# Minibinder variants against a cysteine-rich CPCC domain-containing protein

The target is a cysteine-rich CPCC domain-containing protein from Actinomycetes.

Target sequence: MSETLRSNERYREGSCPCPCCGYLVHDSPPGSYDICRVCFWEDDLVQLRWPWYIDGANSESLVEAQNQYCTDIHAGRSRLSKWFAKKGPLKESEFRPIDPEIDNFDSVHDTKYEWPKDNTLLYWWRSSFWMRNE

Starting binder: DEEEEFEEVEEFFERVLRVARVVLKALARSAGSRSAFEREARRLKKTFIGVFELYIAKNFPGMLRHFRYYRRRFEEYFERLYRRALEELRRR

Predicted starting complex, target first:
């Protein structure tokens, strides 16, 4: 209990996750255009809505950035990730990269659905994901 | 057609620039300190960038390939507005 209470100061970094790495680094819902200090993904709402879209605020797509980040972590190439595990923000526990086999997205070139009213509904790993049974 | 979409996006871009000018001047007049102004100006800049990108995404998604070009133009213009607003704040 007391150890958990002391570590809670690390938990106050932000309330919203970076969609690339899952760390709770952002103070606002998706679309802030802040750069994640863990993985350097810029928080571009359009690239979250369409995770394969390139040349938004980030030149790579969200899916490409996730794959690169996972590859770097697996290879041990990110020293900042080790520091963040020790002193950095928390990673959202249910976070996972996009899985095209189960996560439903339409296309920027063939948009079938209007935008959600609440942009946090774009978080594919949550039960609240707006296109879960499409 | 593509030329009509370009004209619509340019018209909206010009409106975004005009609104940014008005809002930054108002912020410089009301800010309690230079650091407060700088923080809110950075937030406003990002808000305008997001408003513009979302406009394109919802209305003219084929124009999204030009977003980085428009963002650069906006940031250059915003920087000039920002510097002028800082001078107004200093003269208060």
């Amino acid at each position: 209990m007391s150890e958990t209470l002391r570590s809670n100061e690390r938990y106050r970094e932000g309330s919203c996750p970076c969609p690339c790495c899952g760390y709770l680094v952002h103070d606002s819902p998706p679309g802030s255009y802040d750069i994640c200090r863990v993985c350097f993904w810029e928080d571009d709402l359009v690239q979250l809505r369409w995770p394969w879209y390139i040349d938004g605020a980030n030149s790579e797509s969200l899916v490409e950035a996730q794959n690169q980040y996972c590859t770097d972590i697996h290879a041990g190439r990110s020293r900042l990730s080790k520091w963040f595990a020790k002193k950095g923000p928390l990673k959202e526990s249910e976070f996972r990269p996009i899985d095209p086999e189960i996560d439903n997205f339409d296309s920027v070139h063939d948009t079938k659905y209007e935008w959600p009213k609440d942009n946090t509904l774009l978080y594919w790993w949550r039960s609240s994901f707006w296109m879960r049974n499409e | 057609d593509e030329e009509e979409e370009f004209e619509e996006v340019e018209e909206f871009f010009e409106r975004v620039l005009r609104v940014a000018r008005v809002v930054l001047k108002a912020l410089a007049r009301s800010a309690g300190s230079r650091s407060a102004f700088e923080r809110e100006a950075r937030r406003l800049k990002k808000t305008f960038i997001g408003v513009f990108e979302l406009y394109i995404a919802k209305n003219f998604p084929g124009m999204l390939r030009h977003f980085r070009y428009y963002r650069r133009r906006f940031e250059e213009y915003f920087e000039r507005l920002y510097r002028r607003a800082l001078e107004e704040l200093r003269r208060r």

None of these binders has been made or assayed, and all structures and binding effects are predictions.

## 1. K46T, E53I and L64W

Model output for binder replacements K46T, E53I and L64W: severely impaired binding relative to the starting design, which remains the baseline (the best design so far). The mutant cannot be placed reliably on the target. In the baseline, K46 forms a salt bridge with target D34, E53 hydrogen-bonds to target Y33, and L64 lies against target Y53. Removing both polar side chains while enlarging the leucine may disrupt several anchors at once.

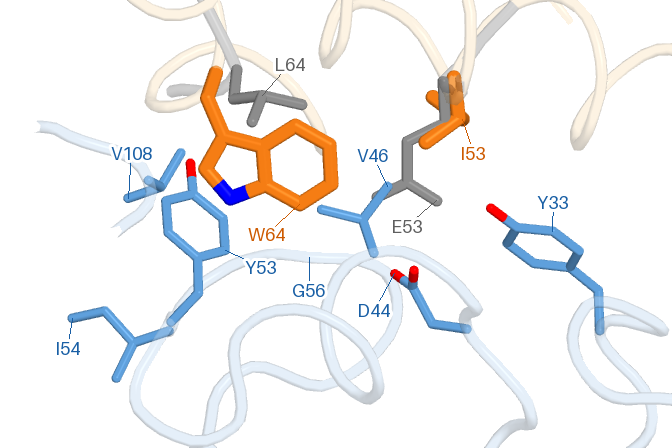
E53I and L64W overlaid on the baseline pose near target Y33, D44, V46 and Y53, with old side chains gray, new ones orange and target residues blue. Throughout, dashed lines are the polar contacts of just the one model drawn; the text follows the consensus of the predictions, so the two can differ.

## 2. I49K, E53K and P61A

The predicted effect of I49K, E53K and P61A on affinity is strongly detrimental, and no dependable pose emerges. Baseline E53 sits near target D44, so reversing its charge might seem attractive. However, E53 and I49 both engage target Y33, and lysines may be poor partners for that tyrosine. P61 only grazes target V108.

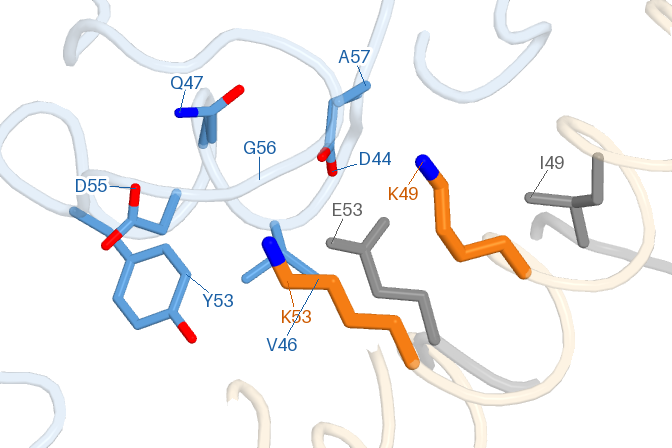
E53K and I49K with target D44, V46, Y53 and D55.

## 3. G50M, A57M and R65L

Once G50M, A57M and R65L are made, the modelled interaction is badly undermined, leaving the binding mode uncertain. Baseline G50 brushes target Y33, A57 nestles against target V46 and W50, and R65 has no consistent partner. Long methionines may not fit where such small residues let helix 2 approach the target.

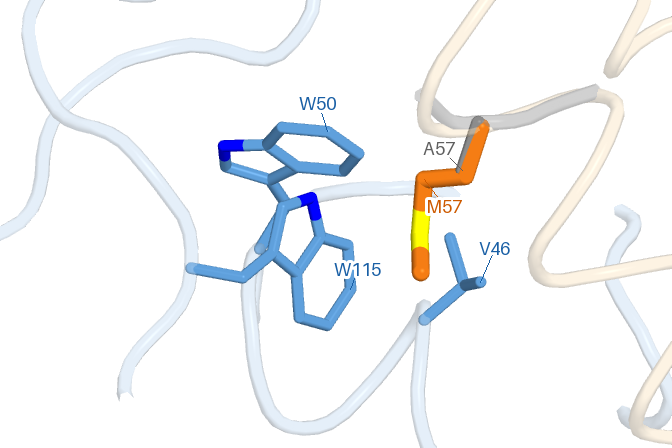
A57M overlaid on the baseline pose, with target V46, W50 and W115.

## 4. R21E, T47R and P61V

In terms of predicted binding, R21E, T47R and P61V make the binder superior to the baseline, and all three are carried forward. Positions 21 and 47 make no lasting target contact before or after. Position 61, in helix 3, trades proline's glancing contact with target V108 for valine packing against target W50. Pairing a branched hydrocarbon with the indole ring plausibly explains the gain, although no mutant isolates it.

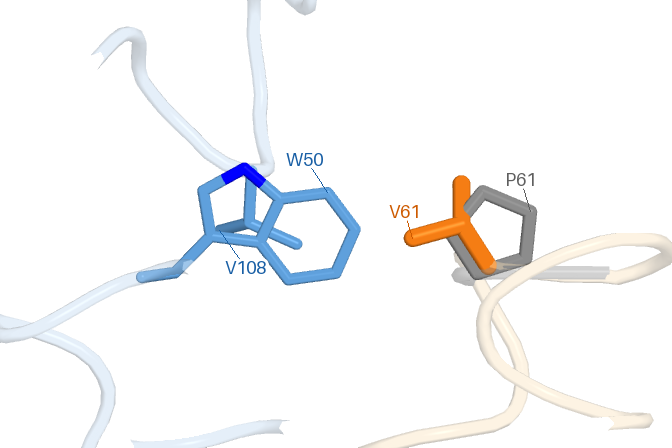
P61V with target W50 and V108, the old binder overlaid on the new pose.

## 5. R43M, K46Q and R47L

The R43M, K46Q and R47L variant is predicted to be a much weaker binder than the baseline, with no trustworthy pose. Of these helix 2 residues, only K46 consistently engages the target, through Y33 and D34. Neutral glutamine cannot keep the salt bridge, and removing three positive charges may also weaken attraction to this acidic patch.

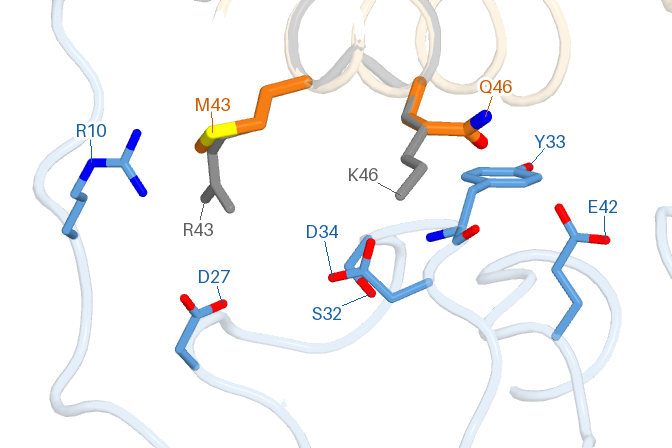
K46Q and R43M overlaid on the baseline pose, with target S32, Y33, D34 and E42.

## 6. A57L, K58R and R68V

Applied to the baseline, A57L, K58R and R68V are predicted to be highly detrimental to binding, and the mutant's placement is unresolved. Baseline A57 touches target W50, K58 rests against target W115, and R68 contacts target D55 while hydrogen-bonding to the backbone of target G56. The valine side chain cannot donate that bond, and leucine may crowd position 57.

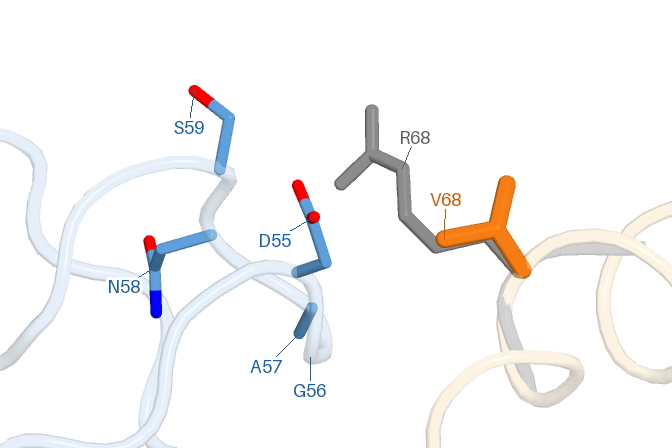
R68V overlaid on the baseline pose, with target D55, G56 and A57.

## 7. K58T, L64F and F67Y

Model output for K58T, L64F and F67Y: greatly impaired binding. T58 keeps contact with target W115, and F64 extends leucine's contacts with target V46 and Y53 to W50 and V108. Y67, however, leaves target G56 and only skims target Y53. The pose shifts: binder K46 swaps target D34 for E42, and both K46 and I49 lose their packing against target Y33. Broader hydrophobic contact and new backbone hydrogen bonds from binder G50 and A57 apparently do not compensate.

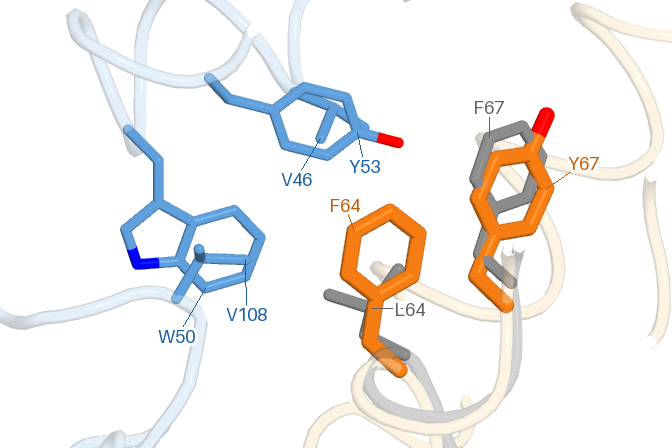
L64F and F67Y with target V46, W50, Y53 and V108, the old binder overlaid on the new pose.

## 8. V19L, F48L and F67L

The expected effect of V19L, F48L and F67L on affinity is markedly detrimental. Positions 19 and 48, previously without stable partners, now reach target M1 and, faintly, L5. L67 gives up target G56 for a marginal contact with target Y53. Binder R68 also loses its hydrogen bond to that glycine's backbone, and R71 its salt bridge with target E42. A flat phenyl ring may suit the glycine surface better, helping to seat helix 3.

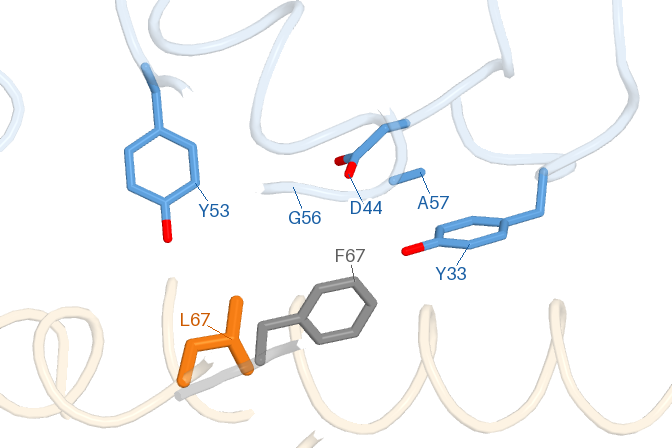
F67L with target Y33, Y53, G56 and A57.

## 9. F48L, V61I and F67N

With F48L, V61I and F67N in place, the computed interaction is substantially undermined. L48 has no regular target contact, and I61 keeps target W50 while adding V108. N67 exchanges packing against target G56 for a hydrogen bond to the backbone of target D55. Losing the ring may outweigh these additions, but F48L, shared with mutant 8, could also matter by altering the binder's own packing.

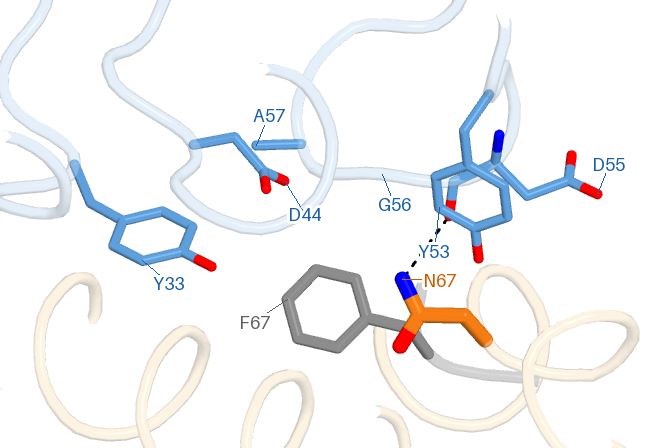
F67N with target Y53, D55, G56 and A57.

## 10. E40D, F48W and E53W

For binding the target, E40D, F48W and E53W presumably make the binder inferior to the baseline. Positions 40 and 48 remain without firm contacts. W53 removes the like-charge pairing with target D44, but loses the hydrogen bond to target Y33 and only grazes Y33 and V46. Binder A57 and F67 gain contacts, while K46, V61 and L64 lose packing against target Y33, W50 and Y53, respectively. Glutamate's hydrogen bond may be worth its electrostatic cost.

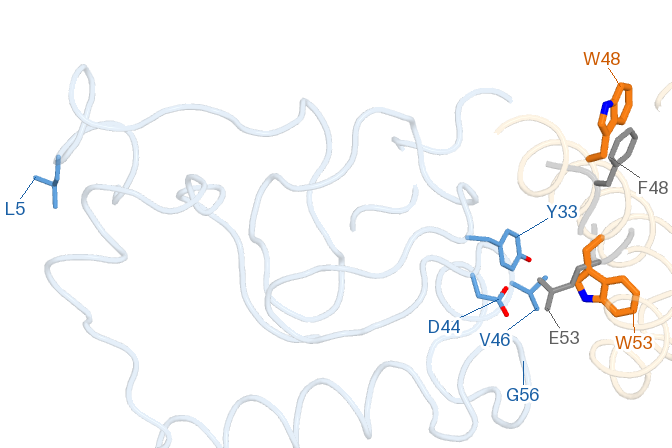
E53W and F48W with target L5, Y33, D44 and V46.

## 11. R15V, A20M and K46R

The R15V, A20M and K46R variant is predicted to be a stronger binder than the baseline, and all three replacements are retained. Positions 15 and 20, in helix 1, have no persistent target contact in either design. Whereas K46 engaged the side chains of target Y33 and D34, R46 hydrogen-bonds to the Y33 backbone and lies against target I35 and E42.

The pose shifts, adding hydrogen bonds from binder G50's backbone to target Y33 and from R71 to the backbone of target G56. Binder I49 leaves target Y33, and L64 loses target V46 and its backbone bond to target Y53. Arginine's reach and broad hydrogen-bonding tip may favor this arrangement, although helix 1 could contribute indirectly.

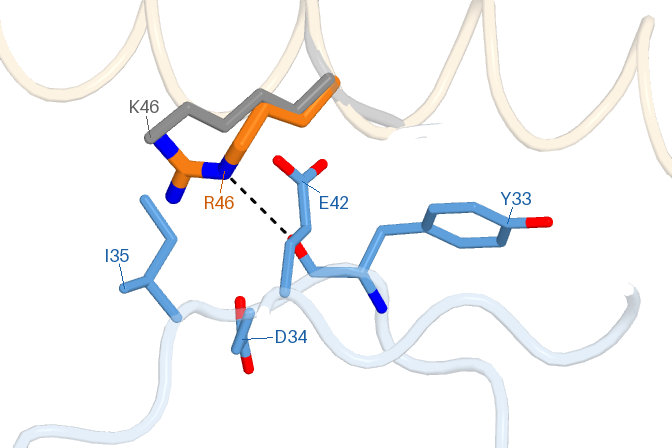
K46R with target Y33, D34, I35 and E42, the old binder overlaid on the new pose.

## 12. R43M, R46Q and E53P

Introduced into the new baseline, R43M, R46Q and E53P are predicted to be very detrimental to binding. M43 loses a faint contact with target D34. Q46 hydrogen-bonds to target D34 and the backbones of S32 and Y33, but abandons I35 and E42. P53 touches target Y33 without hydrogen-bonding, and proline may distort helix 2. The binder shifts, gaining packing elsewhere but losing the G50 and R71 hydrogen bonds acquired in mutant 11.

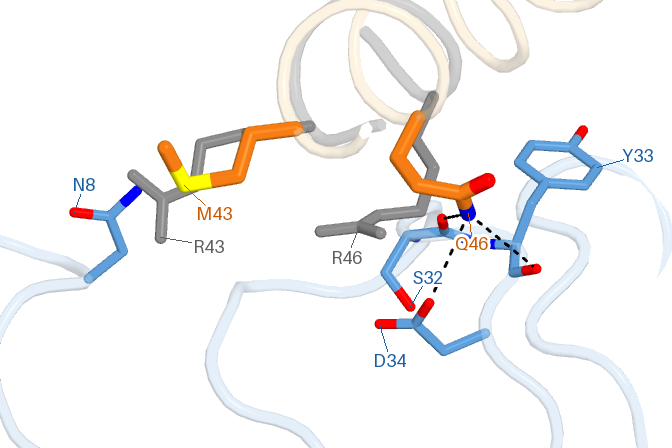
R46Q and R43M with target S32, Y33 and D34, the old binder overlaid on the new pose.

## 13. E8K, R34E and V61Y

Model output for E8K, R34E and V61Y: impaired binding. Neither charge reversal involves a sustained target contact. Y61 lies against target V108 and T111 instead of W50, suggesting that tyrosine is too large to occupy valine's place beside the tryptophan.

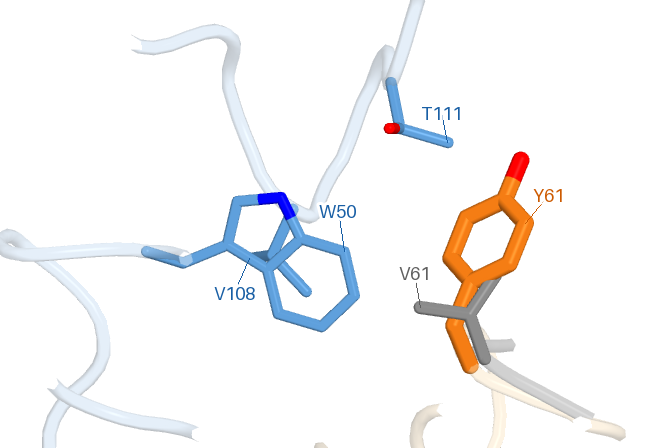
V61Y with target W50, V108 and T111.

## 14. E53K, L54F and K58L

The computed effect of E53K, L54F and K58L on affinity is severely detrimental, and the model finds no convincing pose. Baseline L54 lies against target L45 and W115, with K58 also touching W115. Both replacements keep hydrocarbon surface but change its shape, possibly spoiling the fit. As in mutant 2, E53K also removes the carboxylate that hydrogen-bonds to target Y33.

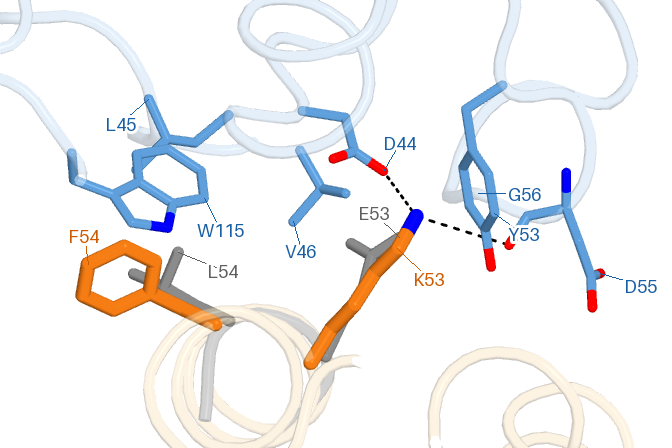
E53K and L54F with target D44, L45, V46 and W115.

## 15. R46K, R47I and K58R

After R46K, R47I and K58R, the predicted interaction is heavily undermined. K46 returns to the side chains of target Y33 and D34, I47 loses light contacts with target S32 and Y33, and R58 keeps target W115. Binder I49, L64 and R71 gain contacts, but G50 loses its backbone bond to target Y33. This partial reversal of mutant 11 supports arginine at position 46, although the other replacements may share responsibility.

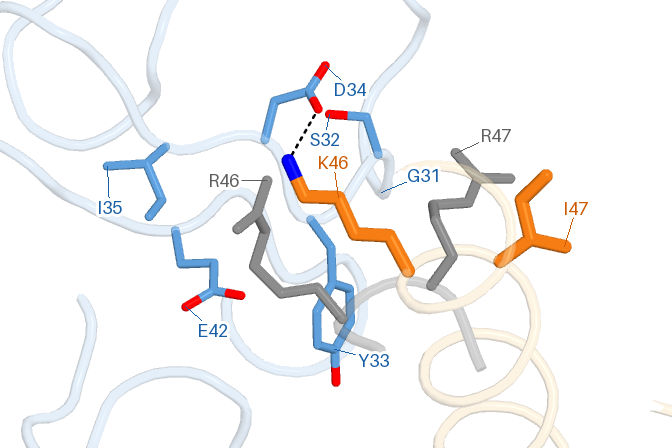
R46K and R47I with target S32, Y33, D34, I35 and E42.

## 16. L54S, K58H and F67L

In terms of expected binding, L54S, K58H and F67L leave the binder far inferior to the baseline, without a well-defined pose. Small, polar serine probably cannot cover target L45 and W115 as leucine does. Histidine lacks the flexible chain that K58 lays against target W115, and F67L again removes the ring facing target G56.

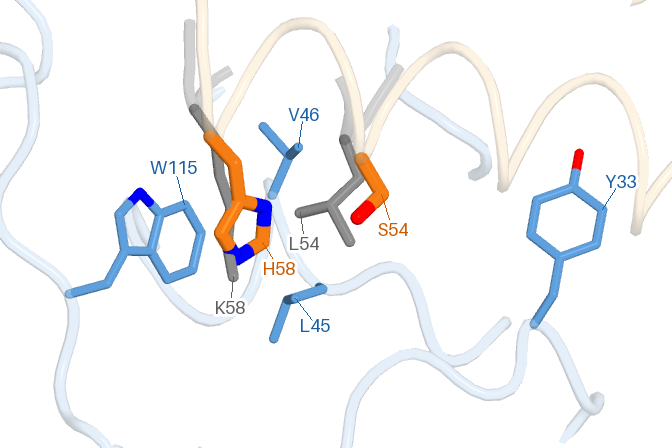
L54S and K58H with target L45, V46 and W115.

## Final design and target preferences

The best design is mutant 11, which carries R15V, A20M, R21E, K46R, T47R and P61V relative to the start. Its interface is modelled with confidence, and its predicted binding is far better than that of the starting design.

Final binder: DEEEEFEEVEEFFEVVLRVMEVVLKALARSAGSRSAFEREARRLKRRFIGVFELYIAKNFVGMLRHFRYYRRRFEEYFERLYRRALEELRRR

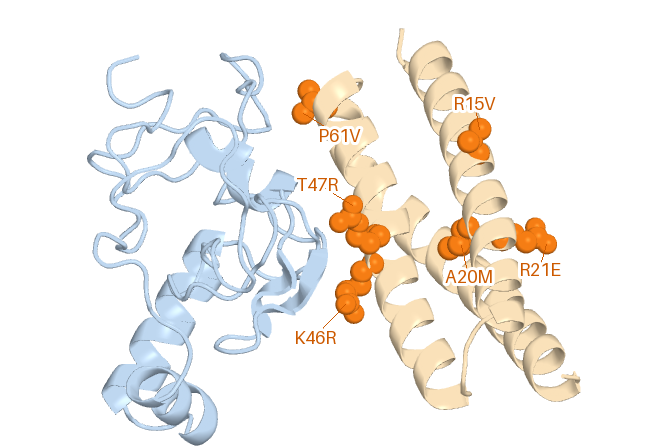
The final complex, with the target pale blue, the binder pale orange and side chains that differ from the start shown as orange spheres.

Because replacements were always combined, preferences at single positions remain inferences. On binder helix 2, the predictions favor arginine at 46, reaching target Y33, I35 and E42, and glutamate at 53, hydrogen-bonding to target Y33 despite nearby D44. They favor small residues at 50 and 57, beside target Y33 and V46. Leucine at 54 and lysine at 58 cover target W115, with the leucine also meeting L45.

On helix 3, the predictions favor a compact hydrophobic residue at 61 against target W50, leucine at 64 against target Y53, and phenylalanine at 67 against target G56. Arginine at 68 forms a salt bridge with target D55, while arginine at 71 hydrogen-bonds to the backbones of target D55 and G56.

The predictions disfavor neutral residues at 46, added bulk at 50, 57 and 64, tyrosine at 61, and every replacement tried at 53, 54, 58 and 67. New contacts alone are a poor guide, since they often come at the expense of established ones around target Y33, W50 and G56.